# A helical minibinder against a phosphotyrosine phosphatase domain

The surface covered by this binder is largely helical, with a patch of leucine, methionine and alanine side chains bordered by charged residues and a neighbouring strand. It belongs to a phosphotyrosine protein phosphatase I domain-containing protein from Oceanospirillales.

Target sequence: MTYEEMTMTDPQPLKLLFICRHNAVRSQVAEVLANNISHGKVRAYSAGADVQPVPDYIQQWAAQFDTQNEPLSSTPMQQFENEQFNMVITLCDKSHQALPEISSDHDHIRWDFHHPDDAESLKHLEIELAERLRLMFLAKGIIR

Starting design, a 67-residue minibinder: PSDLERLIEAAKEVAKYMERHDNRMLSLLYDILLDNYGLPPNERNRRIFIREMKKFVRERERERAQQ

Modelled complex:
Amino acid sequence: MTYEEMTMTDPQPLKLLFICRHNAVRSQVAEVLANNISHGKVRAYSAGADVQPVPDYIQQWAAQFDTQNEPLSSTPMQQFENEQFNMVITLCDKSHQALPEISSDHDHIRWDFHHPDDAESLKHLEIELAERLRLMFLAKGIIR
Amino acid sequence: PSDLERLIEAAKEVAKYMERHDNRMLSLLYDILLDNYGLPPNERNRRIFIREMKKFVRERERERAQQ
């Protein structure tokens, strides 16, 4: 079953879950970018194994995107234990064993990204995540 | 067809919509397609994939320039 067939018979967006250790930076950036790039064809969420508050600089970075006037917040993975996702993607290079049993149509996917330490590395994270997300969405037929 | 052949055929369709076809982007596409098909990484196949995809893109560019 292709994405187009699912959309025509069940007009719900594809559900994605991004996970990193703290859900403060990397998975928040991934969630915002995925929702922005997909133009409504994807609904992305994010969670963490050991949540920490979303820093102000990430809230400020997110303001350039349409987040429907909701501030970003970090979410414990346990909140999603009873939900079904089409894909689950981990972004942490050392937290693969911290994944709970979250239900997914596919095996959990691992994308290793370094935690940014400054504005330059945040910009690199943004560019690299957007490139990978756009390419994945092209390959799945979600965007053109 | 072999797994590598399947990946190359799928990649040809995606390549039409890609802005760049350098080694980095094709290597990334290879990783994404491996995930889509549940296949393990293979570095020899990655190098073959990139070579074949660059050949495909060059041939397509040449054909369009002759129109």
């Amino acid at each position: 079953m292709t994405y187009e067939e699912m959309t025509m018979t069940d007009p719900q967006p594809l559900k994605l879950l991004f996970i990193c250790r703290h859900n403060a930076v990397r998975s928040q950036v991934a969630e915002v970018l995925a929702n922005n790039i997909s133009h409504g064809k994807v609904r992305a969420y994010s969670a963490g194994a050991d949540v920490q508050p979303v820093p102000d600089y990430i809230q400020q970075w997110a303001a350039q995107f349409d987040t429907q006037n909701e501030p970003l917040s970090s979410t414990p993975m346990q909140q999603f234990e009873n939900e079904q996702f089409n894909m689950v993607i981990t972004l942490c290079d050392k937290s693969h064993q911290a994944l709970p049993e979250i239900s997914s149509d596919h095996d959990h996917i691992r994308w290793d990204f370094h935690h940014p330490d400054d504005a330059e590395s945040l910009k690199h994270l943004e560019i690299e995540l957007a490139e990978r997300l756009r390419l994945m969405f092209l390959a799945k037929g979600i965007i053109r | 067809p072999s797994d590598l052949e399947r990946l190359i055929e799928a990649a040809k369709e995606v390549a039409k919509y890609m802005e760049r076809h350098d080694n980095r982007m094709l290597s990334l596409l290879y990783d994404i397609l491996l995930d889509n098909y549940g296949l393990p990484p293979n570095e020899r196949n990655r190098r073959i994939f990139i070579r074949e995809m660059k050949k495909f893109v060059r041939e397509r560019e040449r054909e369009r320039a002759q129109q």

All structures and outcomes here are computed predictions, untested by experiment.

In the starting complex, the binder's first two helices and their connecting loop lie across target Leu135, Met136, Leu138 and Ala139. Residues numbered up to 67 belong to the binder, and those with higher numbers to the target. Each trial mutates the incumbent, the best design so far, and is compared with it.

## 1. Val14→Arg

With Val14→Arg, predicted binding is far weaker. The valine, in helix 1, rests against target Leu138 and Ala139, whereas the variant has no reliable placement on the target. A long, charged side chain probably fits poorly against this nonpolar spot. The starting design stays.

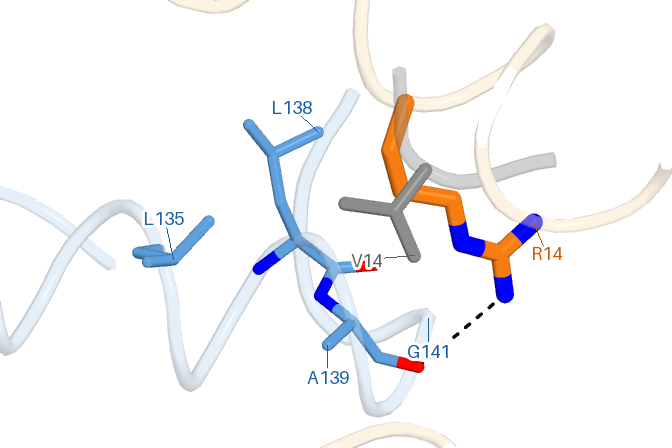
Val14→Arg, with the old side chain gray, the new one orange, and target Leu135, Leu138, Ala139 and Gly141 blue. The close-ups each come from a single predicted structure, whose polar contacts are dashed; the text goes by what most predictions agree on, which may be fewer bonds.

## 2. Leu29→Pro/Asp35→Asn

The Leu29→Pro/Asp35→Asn variant is predicted to bind much more weakly and is set aside. In the incumbent's helix 2, Leu29 touches target Leu135 and Asp35 lies against Ile109; the variant's contacts are uncertain. Proline lacks the backbone amide hydrogen that a helix uses, making it the likelier cause, although neither mutation is tested alone.

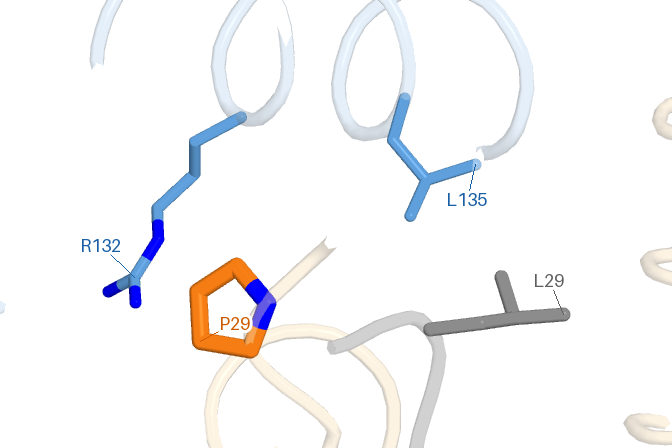
Leu29→Pro near target Arg132 and Leu135, with the variant superimposed on the incumbent's pose.

## 3. Leu29→Ala

Leu29→Ala greatly weakens predicted binding, so the leucine stays. No dependable complex emerges once the side chain that meets target Leu135 is cut to a methyl group. Since alanine suits helices, the loss suggests that leucine's bulk matters, either against the target or within the binder's fold.

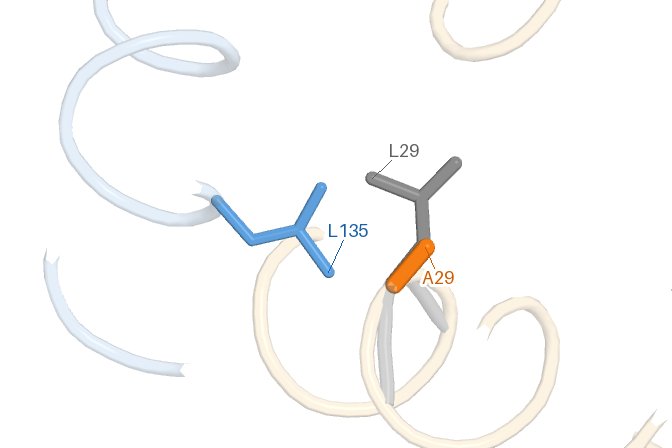
Leu29→Ala beside target Leu135, with the variant overlaid on the incumbent's pose.

## 4. Met25→Lys

Met25→Lys gives far weaker predicted binding and is dropped. The methionine, in helix 2, only grazes target Glu131 and Leu135, yet the lysine variant cannot be placed with confidence. So light a contact hardly explains the result, though putting a charge in partly buried surroundings may be costly.

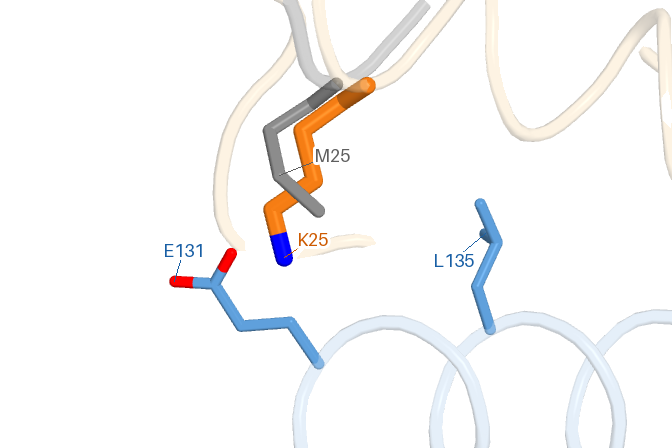
Met25→Lys beside target Glu131 and Leu135.

## 5. Ile32→Val

With Ile32→Val, the design is predicted to bind more tightly and becomes the incumbent. Valine, one carbon smaller, preserves this helix 2 position's packing against target Leu135 and Met136. Nearby, binder Asp35 gains a hydrogen bond to target Trp111, while binder Asn36 loses its hydrogen bond to Lys140. The smaller side chain may let the helix settle differently against the target's strand.

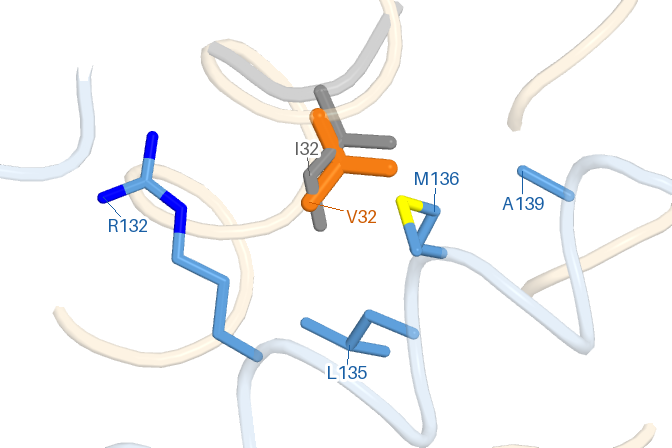
Ile32→Val among target Arg132, Leu135, Met136 and Ala139.

## 6. Tyr17→Ile/Met18→Arg

Predicted binding is much weaker for Tyr17→Ile/Met18→Arg, and neither mutation is kept. Tyr17, in helix 1, lies against target Leu138 and Arg144 and hydrogen-bonds to the latter; isoleucine retains only Leu138. In the loop, Arg18 touches Leu135 as methionine does and adds Leu138, while binder Asn36 gains a hydrogen bond to the Met136 backbone. Losing Arg144, or bringing charge against the leucines, plausibly outweighs these additions.

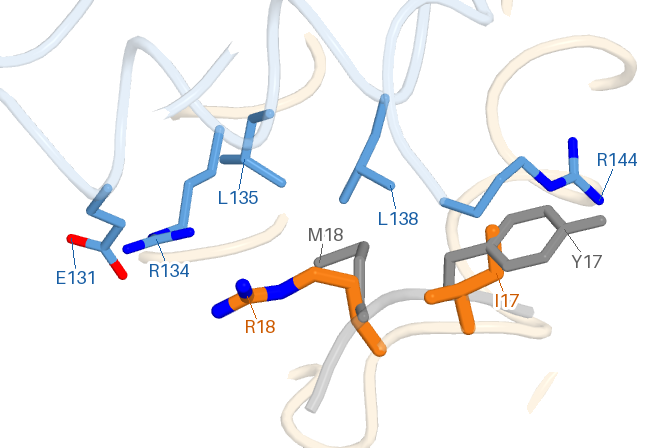
Tyr17→Ile/Met18→Arg with target Glu131, Arg134, Leu135, Leu138 and Arg144.

## 7. Asp35→Glu/Asn36→Met

Asp35→Glu/Asn36→Met leaves predicted binding essentially unchanged, and the incumbent stands. Glutamate preserves aspartate's hydrogen bond to target Trp111 and salt bridge with Arg132, but gives up Ile109. Met36 keeps the contact with Lys140 and adds Ala139, and binder Met25 settles against Glu131. This stretch of helix 2 appears tolerant, although opposing effects could be cancelling.

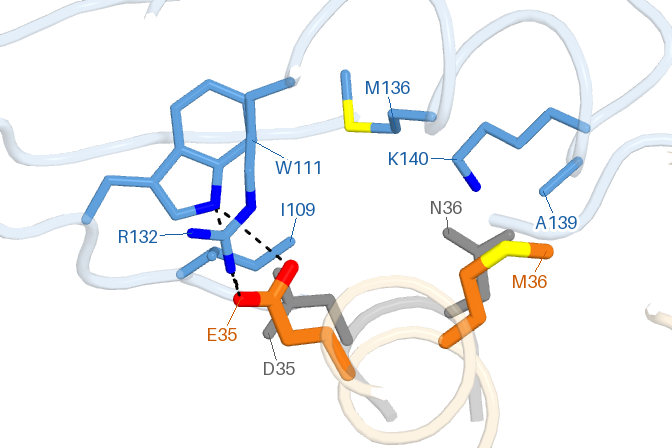
Asp35→Glu/Asn36→Met with target Ile109, Trp111, Arg132, Met136, Ala139 and Lys140.

## 8. Arg60→Leu

The Arg60→Leu variant is predicted to bind far more weakly and does not replace the incumbent. Arg60 sits in helix 3 without any lasting contact with the target, yet the variant has no trustworthy bound arrangement. The interface contacts offer no explanation.

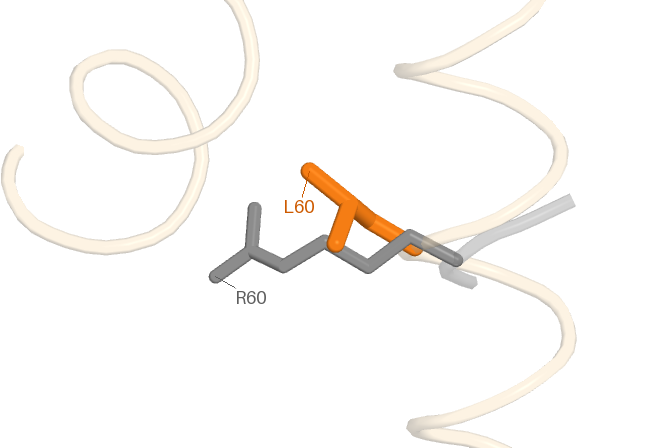
Arg60→Leu, with the variant superimposed on the incumbent's pose and no target residue near enough to draw.

## 9. Leu28→Phe/Leu33→Ile

Leu28→Phe/Leu33→Ile makes predicted binding much weaker, so both helix 2 leucines remain. Leu28 nestles against target Glu131, Arg132 and Leu135, while Leu33 only brushes Ala139. How the variant sits is unresolved. A rigid ring may crowd the site at 28, or branching near the backbone at 33 may disturb the binder's own packing.

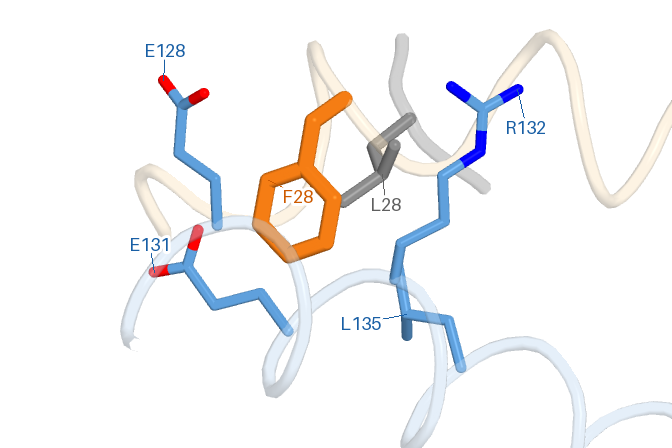
Leu28→Phe near target Glu128, Glu131, Arg132 and Leu135, with the variant overlaid on the incumbent's pose.

## 10. Leu29→Tyr/Asp35→Ile

For Leu29→Tyr/Asp35→Ile, predicted binding is far weaker, and the pair is discarded. Leu29 only skims target Leu135 in the incumbent, whereas Asp35 engages Ile109, Trp111 and Arg132. The variant yields no credible complex. Isoleucine cannot reproduce aspartate's hydrogen bond or salt bridge, and tyrosine may fit badly in leucine's place, so either could be responsible.

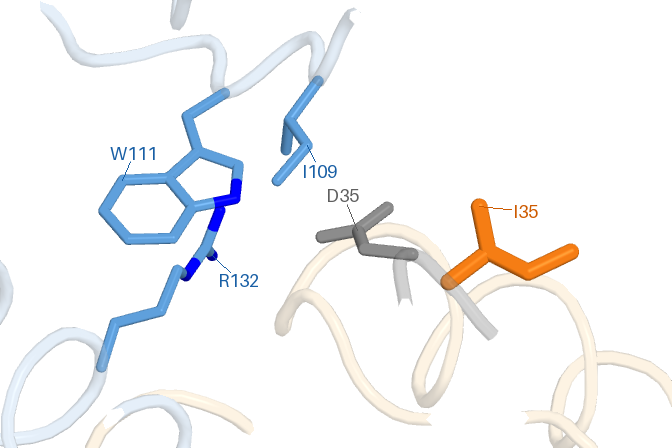
Asp35→Ile beside target Ile109, Trp111 and Arg132.

## 11. Asp31→Gln

Asp31→Gln weakens predicted binding and is not retained. The aspartate, in helix 2, makes marginal contact with target Arg132, and glutamine makes none that persists. A negative charge near that arginine may help even without a settled salt bridge.

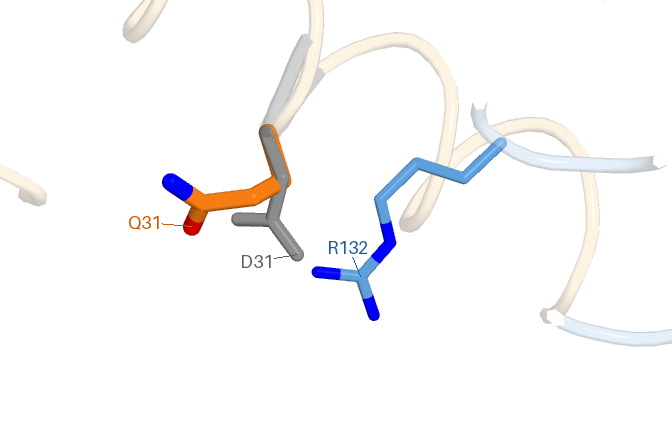
Asp31→Gln beside target Arg132.

## 12. Arg24→Leu

With Arg24→Leu, the binder is predicted to bind more weakly, so the arginine stays. From early in helix 2, Arg24 forms a salt bridge with target Glu131, while leucine finds no consistent partner. The lost charge pairing is the simplest explanation.

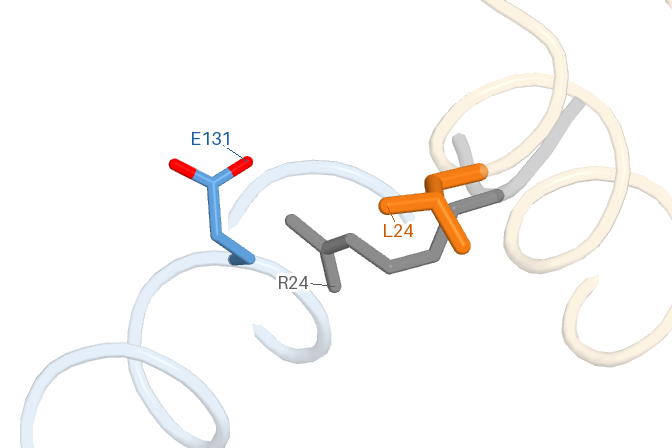
Arg24→Leu beside target Glu131.

## 13. Asn23→Glu/Arg60→Leu

Predicted binding is stronger with Asn23→Glu/Arg60→Leu, and both mutations pass into the new incumbent. Neither position 23 in helix 2 nor position 60 in helix 3 holds a contact with the target, before or after. Arg60→Leu alone is strongly unfavourable in trial 8, so Glu23 makes the difference when Leu60 is present. The contacts do not reveal why; an effect on helix stability or overall charge is possible.

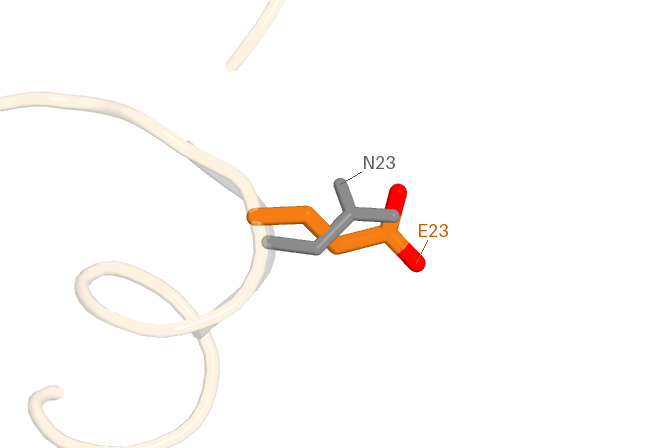
Asn23→Glu, with no target residue close enough to show.

## 14. Met18→Val/Arg24→Lys

The Met18→Val/Arg24→Lys variant is predicted to bind more weakly and is set aside. Where methionine lies against target Leu135, the shorter valine only grazes Leu135 and Leu138. Lysine keeps arginine's charge but loses the salt bridge with Glu131. Reduced reach may matter at either position.

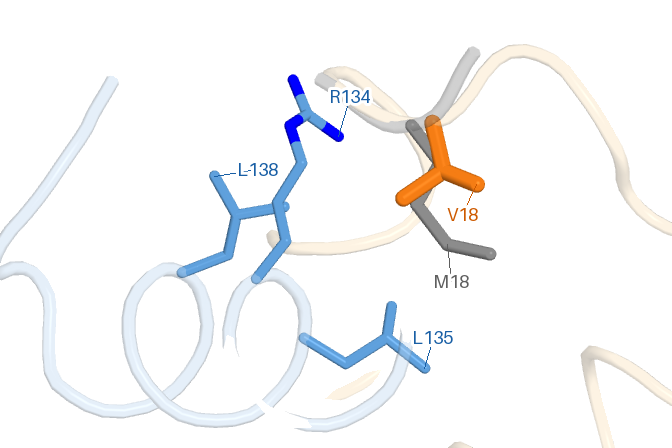
Met18→Val near target Arg134, Leu135 and Leu138.

## 15. Arg20→Asn/Val32→Gln

Arg20→Asn/Val32→Gln sharply weakens predicted binding, leaving the incumbent in place. At loop position 20, a salt bridge with target Glu131 becomes a hydrogen bond. Gln32 keeps Met136, touches Ala139 and hydrogen-bonds to Arg132, but loses valine's contact with Leu135.

Elsewhere, binder Asn36 gains a hydrogen bond to the Ala139 backbone, while Leu28 parts from target Glu131 and Leu135, and Asp35 from Ile109. The new hydrogen bonds seem a poor exchange for close packing and a charge pair.

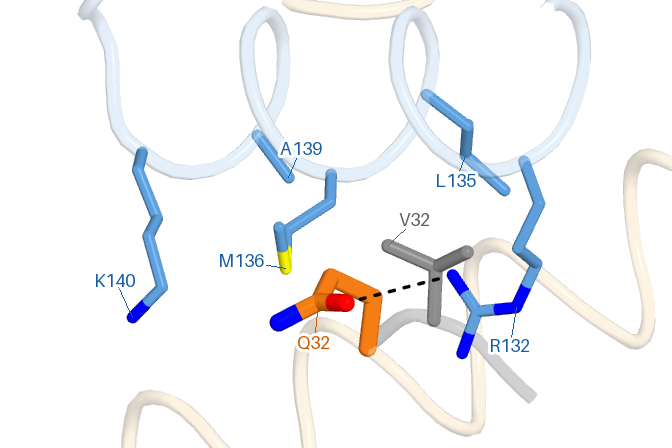
Val32→Gln among target Arg132, Leu135, Met136, Ala139 and Lys140.

## 16. Val32→Trp

With Val32→Trp, predicted binding is far weaker, and valine remains. Valine fits against target Leu135 and Met136, whereas the tryptophan variant finds no well-defined position. Its large indole ring probably overfills the site, consistent with the preference for valine over isoleucine.

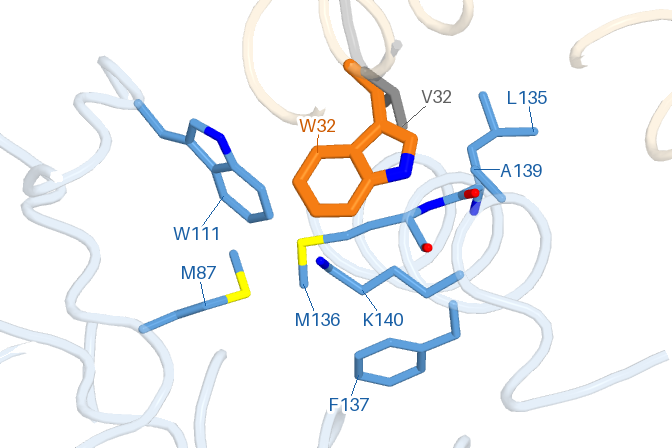
Val32→Trp overlaid on the incumbent's pose, with target residues including Trp111, Leu135, Met136 and Ala139.

## 17. Tyr17→Asp/Leu28→Ile

The Tyr17→Asp/Leu28→Ile design is predicted to bind much more weakly and is dropped. Tyr17's contacts with target Leu138 and Arg144 disappear, as do Leu28's with Glu131, Arg132 and Leu135, and neither replacement holds on to the target. The binder shifts, and its Asp35 loses the salt bridge with Arg132. Removing support from both helices may unseat it, but each mutation's share is unknown.

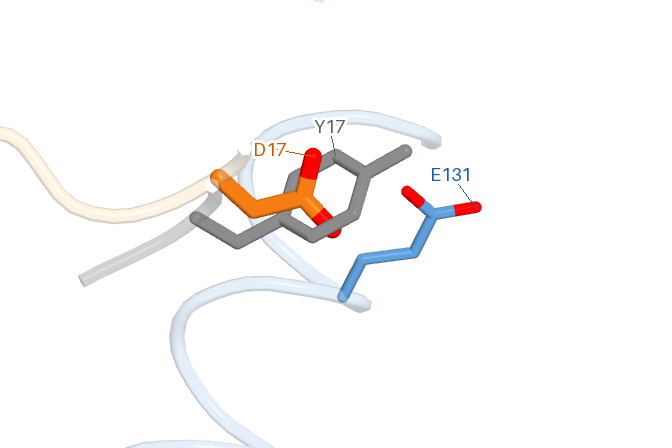
Tyr17→Asp near target Glu131, with the incumbent superimposed on the variant's pose.

## 18. Leu28→Met/Asn36→Gln

Leu28→Met/Asn36→Gln strengthens predicted binding, and the variant becomes the incumbent. Methionine meets the same target residues as leucine: Glu131, Arg132 and Leu135. Gln36 rests against Ala139, where asparagine touches Lys140. The flexible methionine may follow the surface more closely, or the longer glutamine may find a better seat; the trial does not separate them.

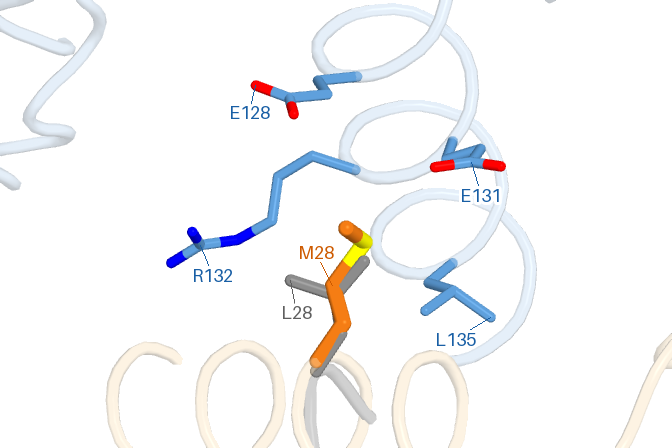
Leu28→Met among target Glu128, Glu131, Arg132 and Leu135.

## 19. Arg24→Lys/Met28→Arg

Predicted binding is far weaker with Arg24→Lys/Met28→Arg, so the incumbent holds. Position 24 switches its salt bridge from target Glu131 to Glu128, and Arg28 pairs with both glutamates in place of methionine's packing. Binder Asp35 meanwhile loses its hydrogen bond to Trp111 and salt bridge with Arg132. The new charge pairs apparently cannot make up for the fit lost at Leu135 and farther along helix 2.

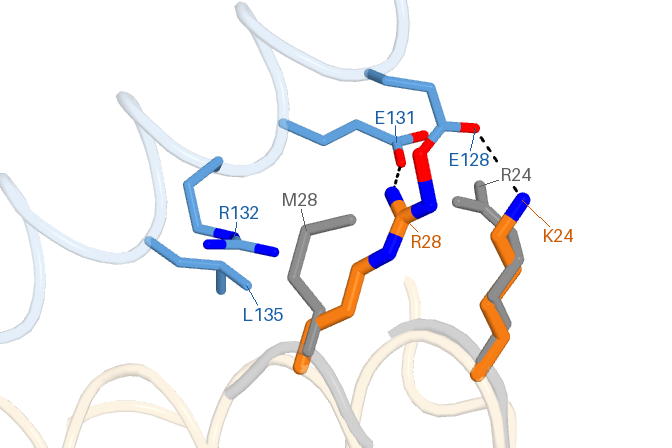
Arg24→Lys/Met28→Arg with target Glu128, Glu131, Arg132 and Leu135.

## The best design

The best design overall comes from trial 18 and is predicted to bind far more tightly than the start. It carries Asn23→Glu/Leu28→Met/Ile32→Val/Asn36→Gln/Arg60→Leu.

Final sequence: PSDLERLIEAAKEVAKYMERHDERMLSMLYDVLLDQYGLPPNERNRRIFIREMKKFVRELERERAQQ

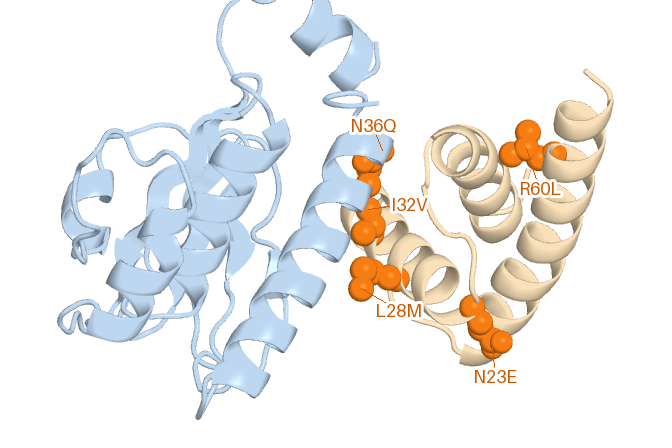
The final complex, with the target pale blue, the binder pale orange and the side chains that differ from the start as orange spheres.

## What this target wants from a binder

The predictions favor closely fitted nonpolar side chains over target Leu135, Met136, Leu138 and Ala139. The binder supplies Val14, Met18, Met25, methionine or leucine at 28, and a compact valine at 32. Tyr17 spans target Leu138 and Arg144, and leucine is preferred at 29 despite its light contact.

Around that patch, they favor complementary charges: binder Arg20 and Arg24 facing target Glu131, a carboxylate at 35 for Trp111 and Arg132, and Asp31 near that same arginine. Position 36 appears more permissive, with glutamine against target Ala139 in the best design. Away from the interface, Leu60 is favored only alongside Glu23.

The predictions argue against arginine at 14, lysine at 25, alanine at 29, tryptophan at 32, and removing the charge at 24 or 31. Paired mutations also caution, less directly, against proline in helix 2, replacing Tyr17, and polar side chains at 28 or 32. On this surface, added hydrogen bonds and salt bridges are not expected to repay the loss of well-fitted nonpolar packing.